Student: The target is the lysozyme inhibitor LprI-like N-terminal domain-containing protein from Croceicoccus.

Target sequence: MKTRLAAIGIAFGALLYANSASADEYFERCVAQGSTSTDFAQCGAAWVEREEAALTQAWRRAYGSLSTQKAKSSLLAEQRLWISYKMASCKFYNTSEEFGSIGWSIQLPHCRAKVISDRVNQLNDYRRDIGE

Starting minibinder: MSINKDPKDPEELWGQVEKLAKQDPDLAKLVDKFLEETDGQMEKALEIVQKLADKVQEYLKKKQ

Modelled complex:
Amino acid sequence: MKTRLAAIGIAFGALLYANSASADEYFERCVAQGSTSTDFAQCGAAWVEREEAALTQAWRRAYGSLSTQKAKSSLLAEQRLWISYKMASCKFYNTSEEFGSIGWSIQLPHCRAKVISDRVNQLNDYRRDIGE
Amino acid sequence: MSINKDPKDPEELWGQVEKLAKQDPDLAKLVDKFLEETDGQMEKALEIVQKLADKVQEYLKKKQ
């Protein structure tokens, strides 16, 4: 009886972890192969690049679906503000007194990739609400 | 009235542009048009942000 409860719990927990939206398989493999802070920073930069490519696609879909100039102007203004936020985001991980070299090499790019991923999701929500 | 086009950091260059655009609505329209042309991804590479800075500098010269 207790053995079956433990097996069910393990399987359920593994499914939840596998469905994490923040996980990136290429990033995890890249870090696992590296040994230096520079190696890890390069892994993070590649992840950010992939998220930026996804953002370009999400932007094109959402913005290209708008039919009024007022909506277009509003979304462009929002994107300017988001770019300013994105560029400032996550820099507190550069506080080496608090986070050391892991801060700038792993935590910062991980945080930045998630900031971009969240914007992708928001733009996809906008696209869904515009219709299609 | 000019942009320092020598920053090695695209974040600093974007910051200069955005500061000016907040004070000049016509410049803000220029930035918005550039965002349309680059699919909202101007921070992706230094080259893209430098192209924006060139356009802003050209605008500022014409305004004077």
């Amino acid at each position: 009886m207790k053995t079956r409860l433990a097996a069910i719990g393990i399987a359920f927990g593994a499914l939840l972890y596998a469905n994490s939206a923040s996980a990136d398989e290429y990033f995890e493999r890249c870090v696992a192969q590296g040994s230096t802070s520079t190696d890890f920073a390069q892994c993070g930069a590649a992840w950010v690049e992939r998220e930026e490519a996804a953002l370009t696609q999400a932007w094109r879909r959402a913005y290209g679906s708008l039919s009024t100039q007022k909506a277009k102007s509003s979304l462009l203004a929002e994107q300017r503000l988001w770019i300013s936020y994105k560029m400032a985001s996550c820099k507190f991980y550069n506080t080496s007194e608090e986070f050391g070299s892991i801060g700038w090499s792993i935590q910062l790019p991980h945080c930045r990739a998630k900031v971009i991923s969240d914007r992708v999701n928001q733009l996809n929500d906008y696209r869904r609400d515009i219709g299609e | 009235m000019s942009i320092n086009k020598d920053p090695k950091d695209p974040e600093e260059l974007w910051g200069q542009v955005e500061k000016l655009a907040k004070q000049d609505p016509d410049l803000a329209k220029l930035v918005d048009k550039f965002l349309e042309e680059t699919d909202g991804q101007m921070e992706k590479a230094l080259e893209i942000v430098q192209k924006l800075a060139d356009k802003v500098q050209e605008y500022l010269k014409k305004k004077q």

Tutor: All structures and effects on binding here are computed estimates, untested by experiment.

Student: I'm deciding whether to order D32Q. Should it bind better or worse than the starting design, our reference?

Tutor: Worse; predicted binding drops. Binder D32, on helix 2, rests against target L76 and forms a salt bridge with target R80. Glutamine stays polar but gives up the negative charge, which probably matters beside that arginine. The variant finds no reliable pose, and the reference stands.

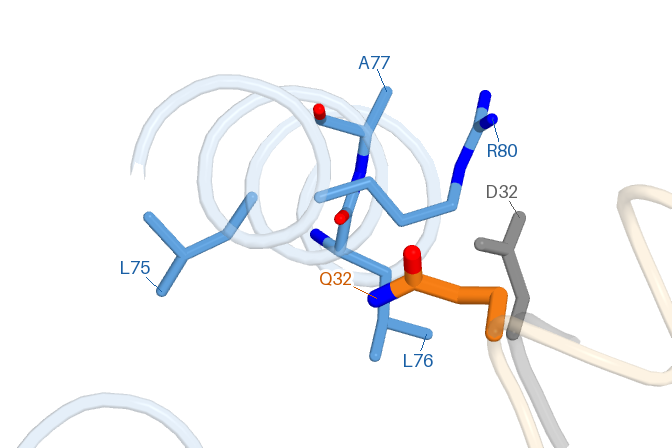
D32Q overlaid on the reference pose near target L76 and R80, with the old side chain gray, the new one orange and target residues blue. The close-ups each come from a single predicted structure, whose polar contacts are dashed; the text follows the consensus of the predictions, so the two can differ.

Student: In the model, does D32Y tighten or loosen the complex?

Tutor: It loosens the modelled complex, again leaving the binder's placement uncertain. Tyrosine offers a ring that could cover target L76, but it cannot form the salt bridge with R80. Both replacements remove the charge, suggesting that this site wants an acid. D32 stays.

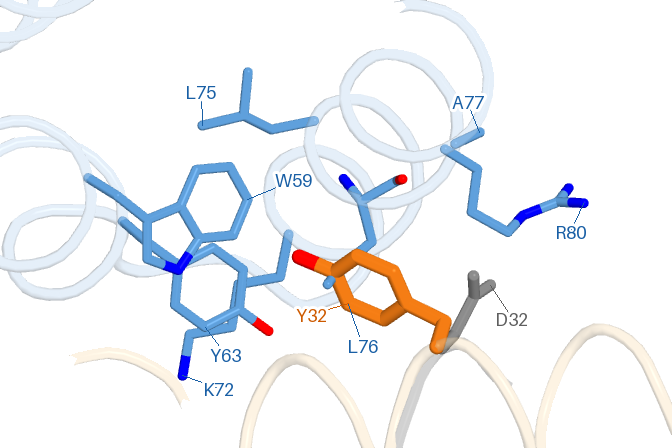
D32Y overlaid on the reference pose near target Y63, L76 and R80.

Student: Would E11L+E36N+G40F+E43N be expected to raise or lower binding?

Tutor: Lower it, most likely, and no dependable pose emerges. In the reference, binder E11 on helix 1 pairs with target K91, while binder E36 on helix 2 hydrogen-bonds to target Y63. In the binder's loop, G40 grazes target W59, Q79 and I83, and E43 lies against target I83 and M87. The changes remove acids and put a bulky ring where there was no side chain, but none can be blamed individually. All are dropped.

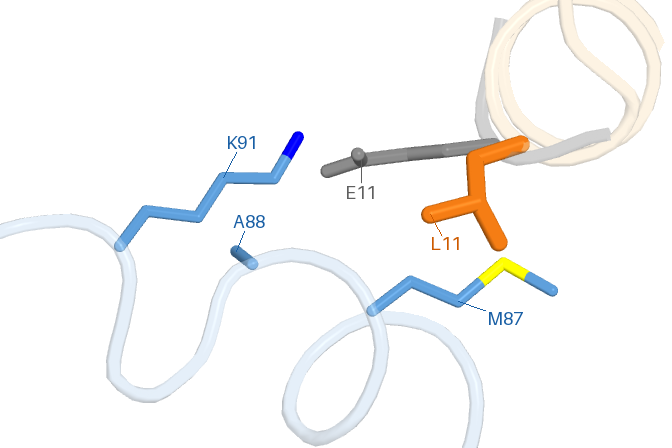
E11L overlaid on the reference pose near target M87, A88 and K91.

Student: Is E11M predicted to strengthen or weaken binding?

Tutor: Predicted to weaken it. Binder E11 lies against target M87 and K91, making a salt bridge with the lysine. Methionine could supply similar packing but no charge, and the model cannot settle on a pose. That points to the charge as important, so E11 remains.

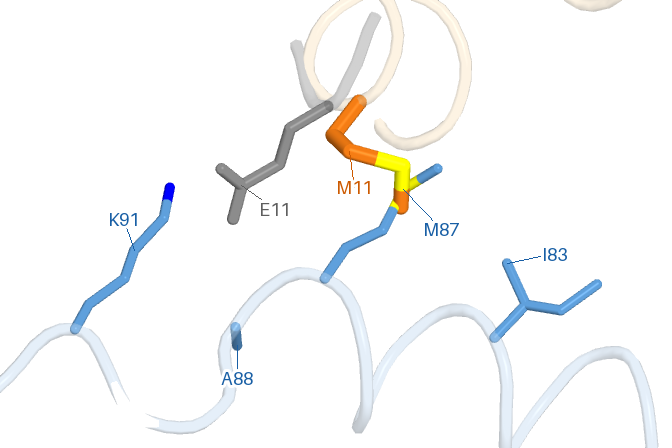
E11M overlaid on the reference pose near target M87, A88 and K91.

Student: Does Q41K+M42I+E43D+K44N weaken binding?

Tutor: No, it is predicted to strengthen it, and this becomes the reference. All these changes lie in the binder's loop. Q41 rested on target L55 and T56; K41 instead forms a salt bridge with target E52 and hydrogen-bonds to its backbone and to T56. Binder M42 only brushed target I83, whereas the branched I42 packs against I83 and M87, with a backbone hydrogen bond to target K86.

Binder E43 packed on those same hydrophobic residues but sat near the like-charged target E52; the shorter D43 only skims K86 and M87. Binder K44 hardly reached E52, and N44 has no lasting contact. Better charge pairing and packing may both help, but the credit belongs to the group.

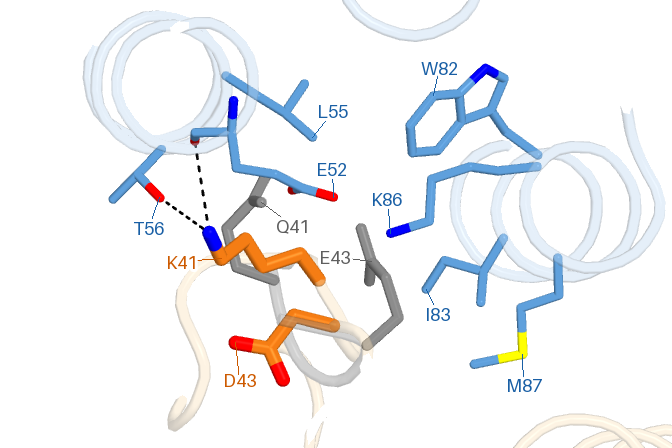
Q41K+E43D near target E52, L55, T56, K86 and M87.

Student: If the binder carried E11V, would binding get stronger?

Tutor: No, predicted binding would weaken sharply, with no trustworthy pose. Valine is short, branched and neutral, so it cannot reproduce binder E11's salt bridge to target K91, even if it could touch M87. As with methionine, a hydrophobic side chain seems a poor substitute. The reference is unchanged.

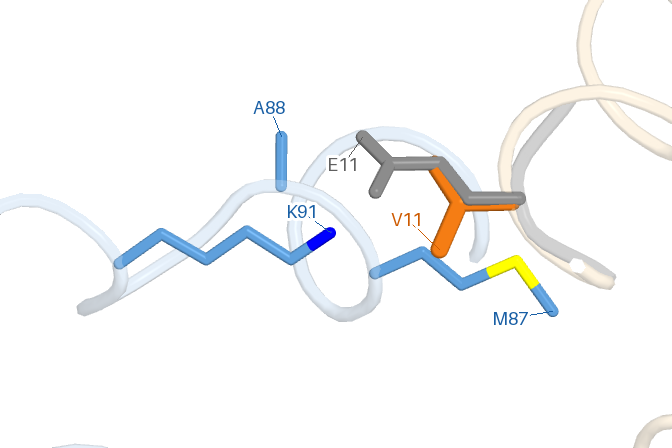
E11V overlaid on the reference pose near target M87, A88 and K91.

Student: Suppose I order N44Y. Would it bind better or worse than the reference?

Tutor: Much better; predicted binding improves greatly. Binder N44 makes no persistent contact, but tyrosine reaches from the loop to target V48, K86, M87 and R112 and hydrogen-bonds to the K86 backbone. A ring with a polar tip plausibly suits this mix of hydrophobic surface and long basic side chains. Binder K41 loses its hydrogen bond to the target E52 backbone, yet Y44 is carried forward.

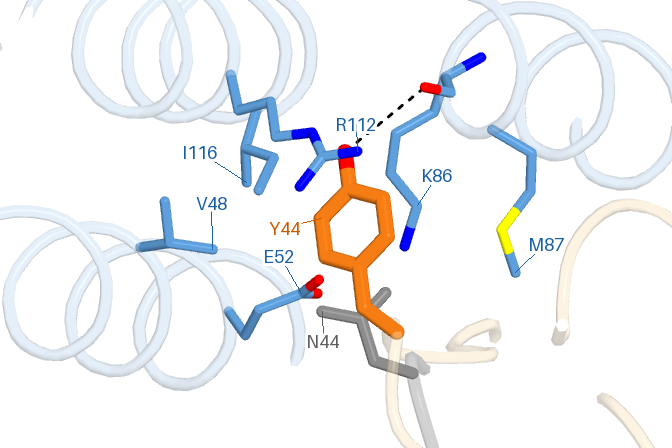
N44Y among target V48, K86, M87 and R112.

Student: Does D39S tighten or loosen the modelled complex?

Tutor: It loosens it greatly in the model. Binder D39, in the loop, sits against target T56 and R60 and forms a salt bridge with the arginine. Serine is shorter and uncharged, and the variant has no convincing pose. The charge pair probably helps anchor the loop, so D39 is kept.

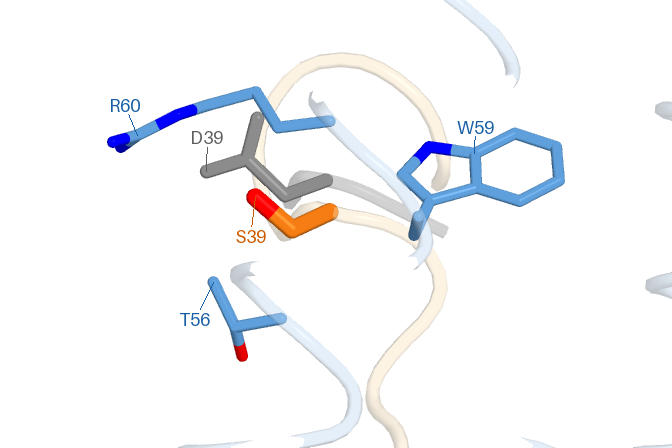
D39S near target T56, W59 and R60.

Student: Relative to the reference, should W14Y+D39N+K41M+I42Y raise or lower binding?

Tutor: Lower it substantially, most likely; the model cannot place this binder reliably. Binder W14, on helix 1, spreads over target R80, I83, S84 and M87 and hydrogen-bonds to S84, and tyrosine has a smaller ring. In the loop, N39 lacks the charge for target R60, M41 lacks lysine's hydrogen bond donor for target T56, and Y42 brings extra bulk to where I42 meets target I83 and M87. The D39S result makes the lost charge a suspect, but the effects cannot be separated. Nothing is retained.

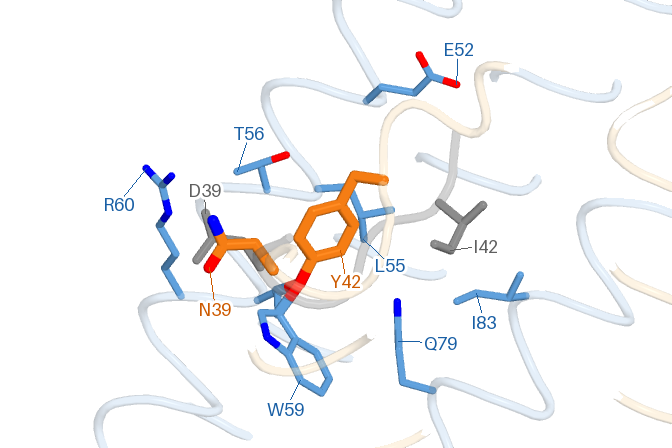
I42Y+D39N near target T56, R60, Q79 and I83.

Student: Is E11R expected to strengthen or weaken binding?

Tutor: Expected to weaken it greatly. Binder R11 still packs against target M87 and also touches K91, but the salt bridge gives way to a positive charge close to target K91 and R112. Binder K41 also loses its packing on target E52. Repulsion probably compounds the loss of the acid, and E11 stays.

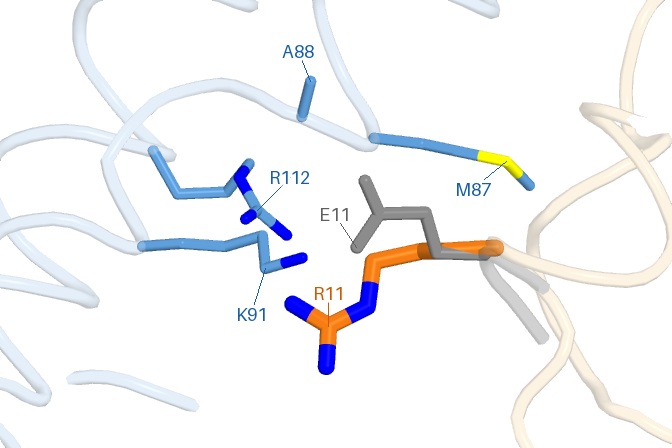
E11R near target M87, K91 and R112.

Student: Does E18M weaken binding?

Tutor: No, the prediction is stronger binding, making this the new reference. Binder E18, on helix 1, forms a salt bridge with target R80; methionine packs against that arginine instead. Since binder D32 already offers R80 an acid, covering its hydrocarbon stem may be worth more than another charge.

Other contacts shift too. Binder P10 gains packing on target M87, and binder L35 moves from target R80 to L76. Binder D39 loses packing on target R60, and binder K41 loses its hydrogen bond to target T56. The gain may therefore not be purely local.

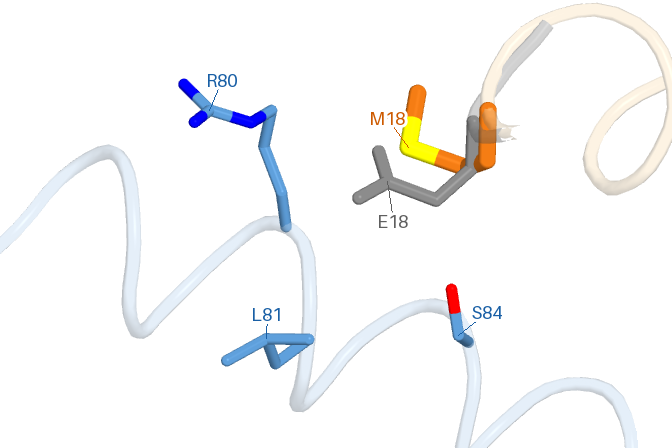
E18M near target R80, L81 and S84.

Student: With P10F, would binding get stronger?

Tutor: No, it would weaken considerably, according to the model. Binder P10, in helix 1, touches target M87, and phenylalanine reaches no new partner. Meanwhile binder D9 loses a salt bridge to target K91, and binder E11 loses contact with target A88. Binder L35 swings back from target L76 to R80, and binder D39 regains packing on target R60. Swapping a compact, rigid proline for a large ring may unsettle the start of the helix. P10 remains.

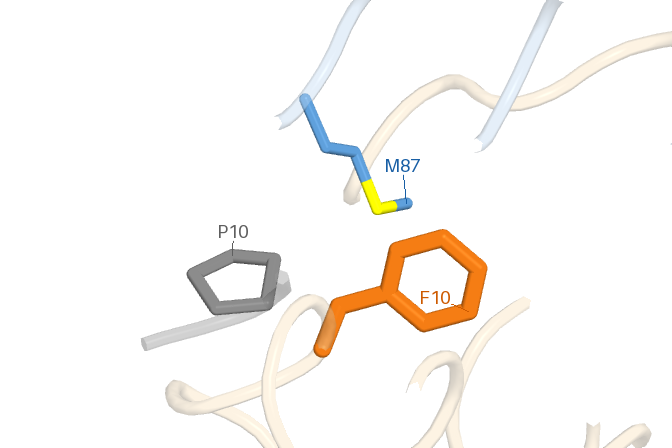
P10F beside target M87.

Student: If I order K41L, should I expect better or worse binding?

Tutor: Better; computed binding improves. By now binder K41 has lost its earlier polar contacts and only grazes target T56. Leucine packs against target E52, L55 and T56, suggesting that a compact hydrophobic group serves this loop position better than an unpaired charge. Binder D43 stops packing on target E52, and L41 joins the reference.

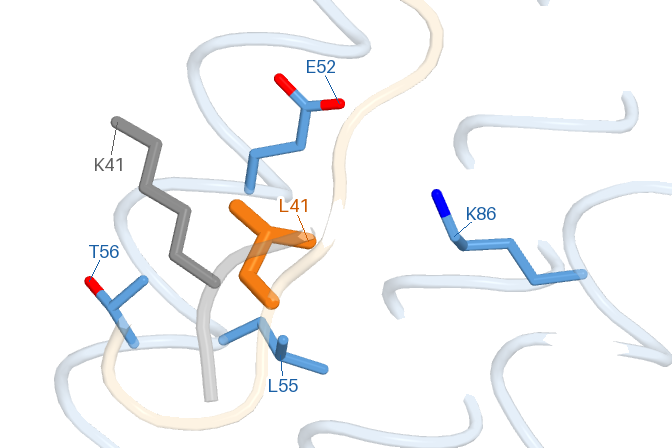
K41L near target E52, L55 and T56.

Student: Does Y44K make the modelled complex tighter or looser?

Tutor: Much looser, by the prediction. Binder Y44 lies on target V48, K86 and R112 and hydrogen-bonds to the K86 backbone. Lysine gives all that up and puts a positive charge near R112. Binder L41 also slips off target E52 and T56, and binder E11 off target A88, although binder L35 gains contact with target R80. Together with N44Y, this suggests that the ring helps seat the loop. Y44 is kept.

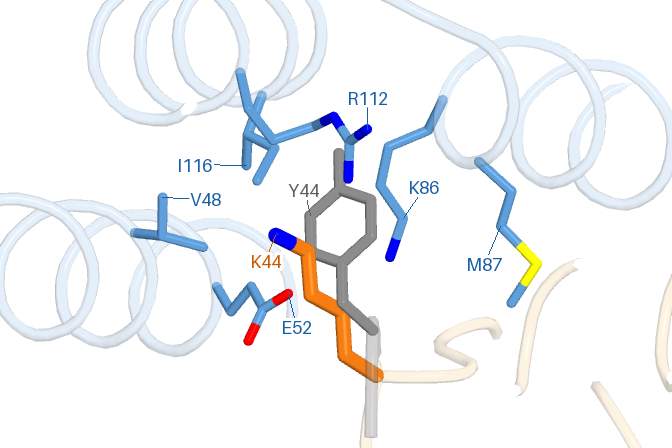
Y44K among target V48, K86 and R112.

Student: Would E11G be expected to raise or lower binding?

Tutor: Lower it steeply, most likely, leaving no reliable pose. Glycine removes binder E11's packing on target M87 and A88 along with the salt bridge to K91, and it tends to destabilize helices. What every replacement tried here shares is the loss of the negative charge. The reference keeps E11.

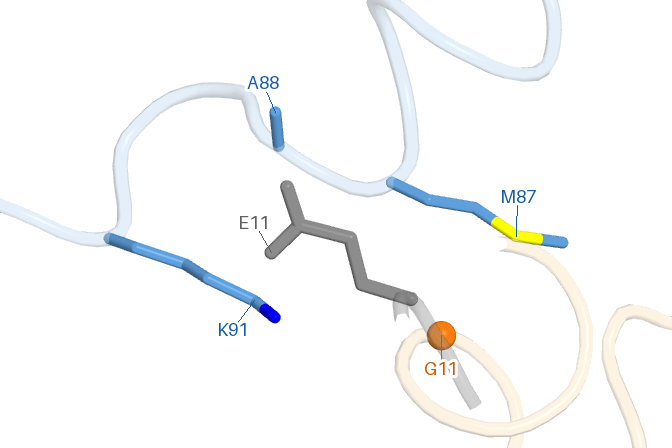
E11G overlaid on the reference pose near target M87, A88 and K91.

Student: Is D43S predicted to strengthen or weaken binding?

Tutor: Predicted to weaken it greatly. Binder D43 sits near the like-charged target E52, while serine removes that repulsion and only brushes target E52 and K86, so these contacts don't explain the result. Binder L41 loses packing on target E52 and L55, and binder E11 on target A88, hinting that aspartate helps shape the loop. D43 stays.

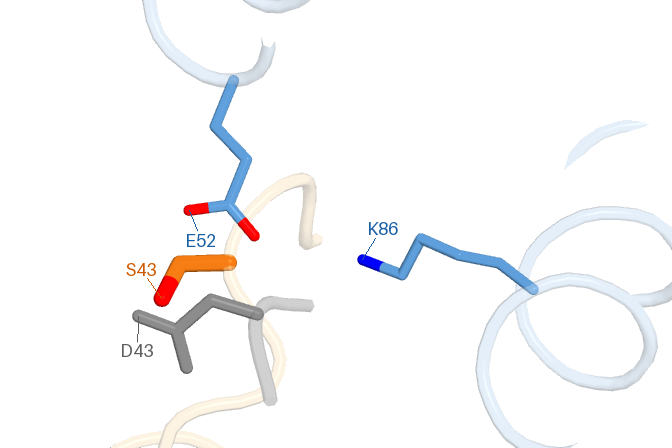
D43S near target E52 and K86.

Student: Which design is best overall?

Tutor: The one carrying E18M+Q41L+M42I+E43D+K44Y relative to the start. Its predicted binding is far better, and its interface is modelled with confidence.

Final sequence: MSINKDPKDPEELWGQVMKLAKQDPDLAKLVDKFLEETDGLIDYALEIVQKLADKVQEYLKKKQ

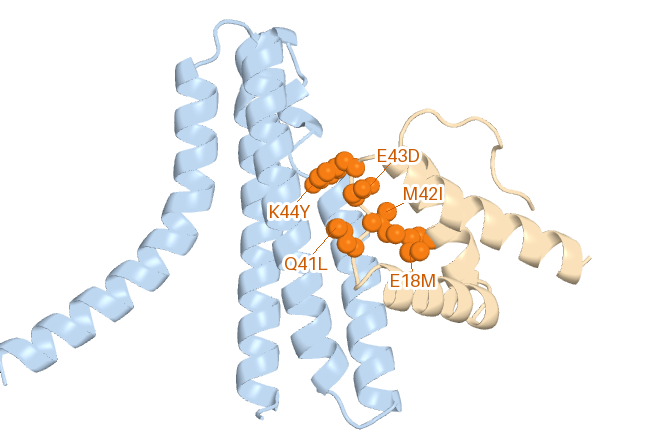
The whole final complex, with the target pale blue, the binder pale orange and side chains that differ from the start as orange spheres.

Student: What does this target want from a binder?

Tutor: The predictions favor acids facing its basic residues: binder E11 for target K91, D32 for R80 and D39 for R60. They also favor tyrosine at binder position 44 against target V48, K86 and R112, leucine at 41 against target E52, L55 and T56, and methionine at 18 along target R80.

Binder W14 and I42 cover target I83 and M87, binder E36 hydrogen-bonds to target Y63, and the binder G40 backbone does so to target Q79, though no trial changes any of these alone.

The predictions argue against neutralizing the acids at binder positions 11, 32 and 39, placing positive charges at 11 or 44, or putting a bulky ring at 10. They also favor aspartate over serine at 43, despite the neighboring like charge.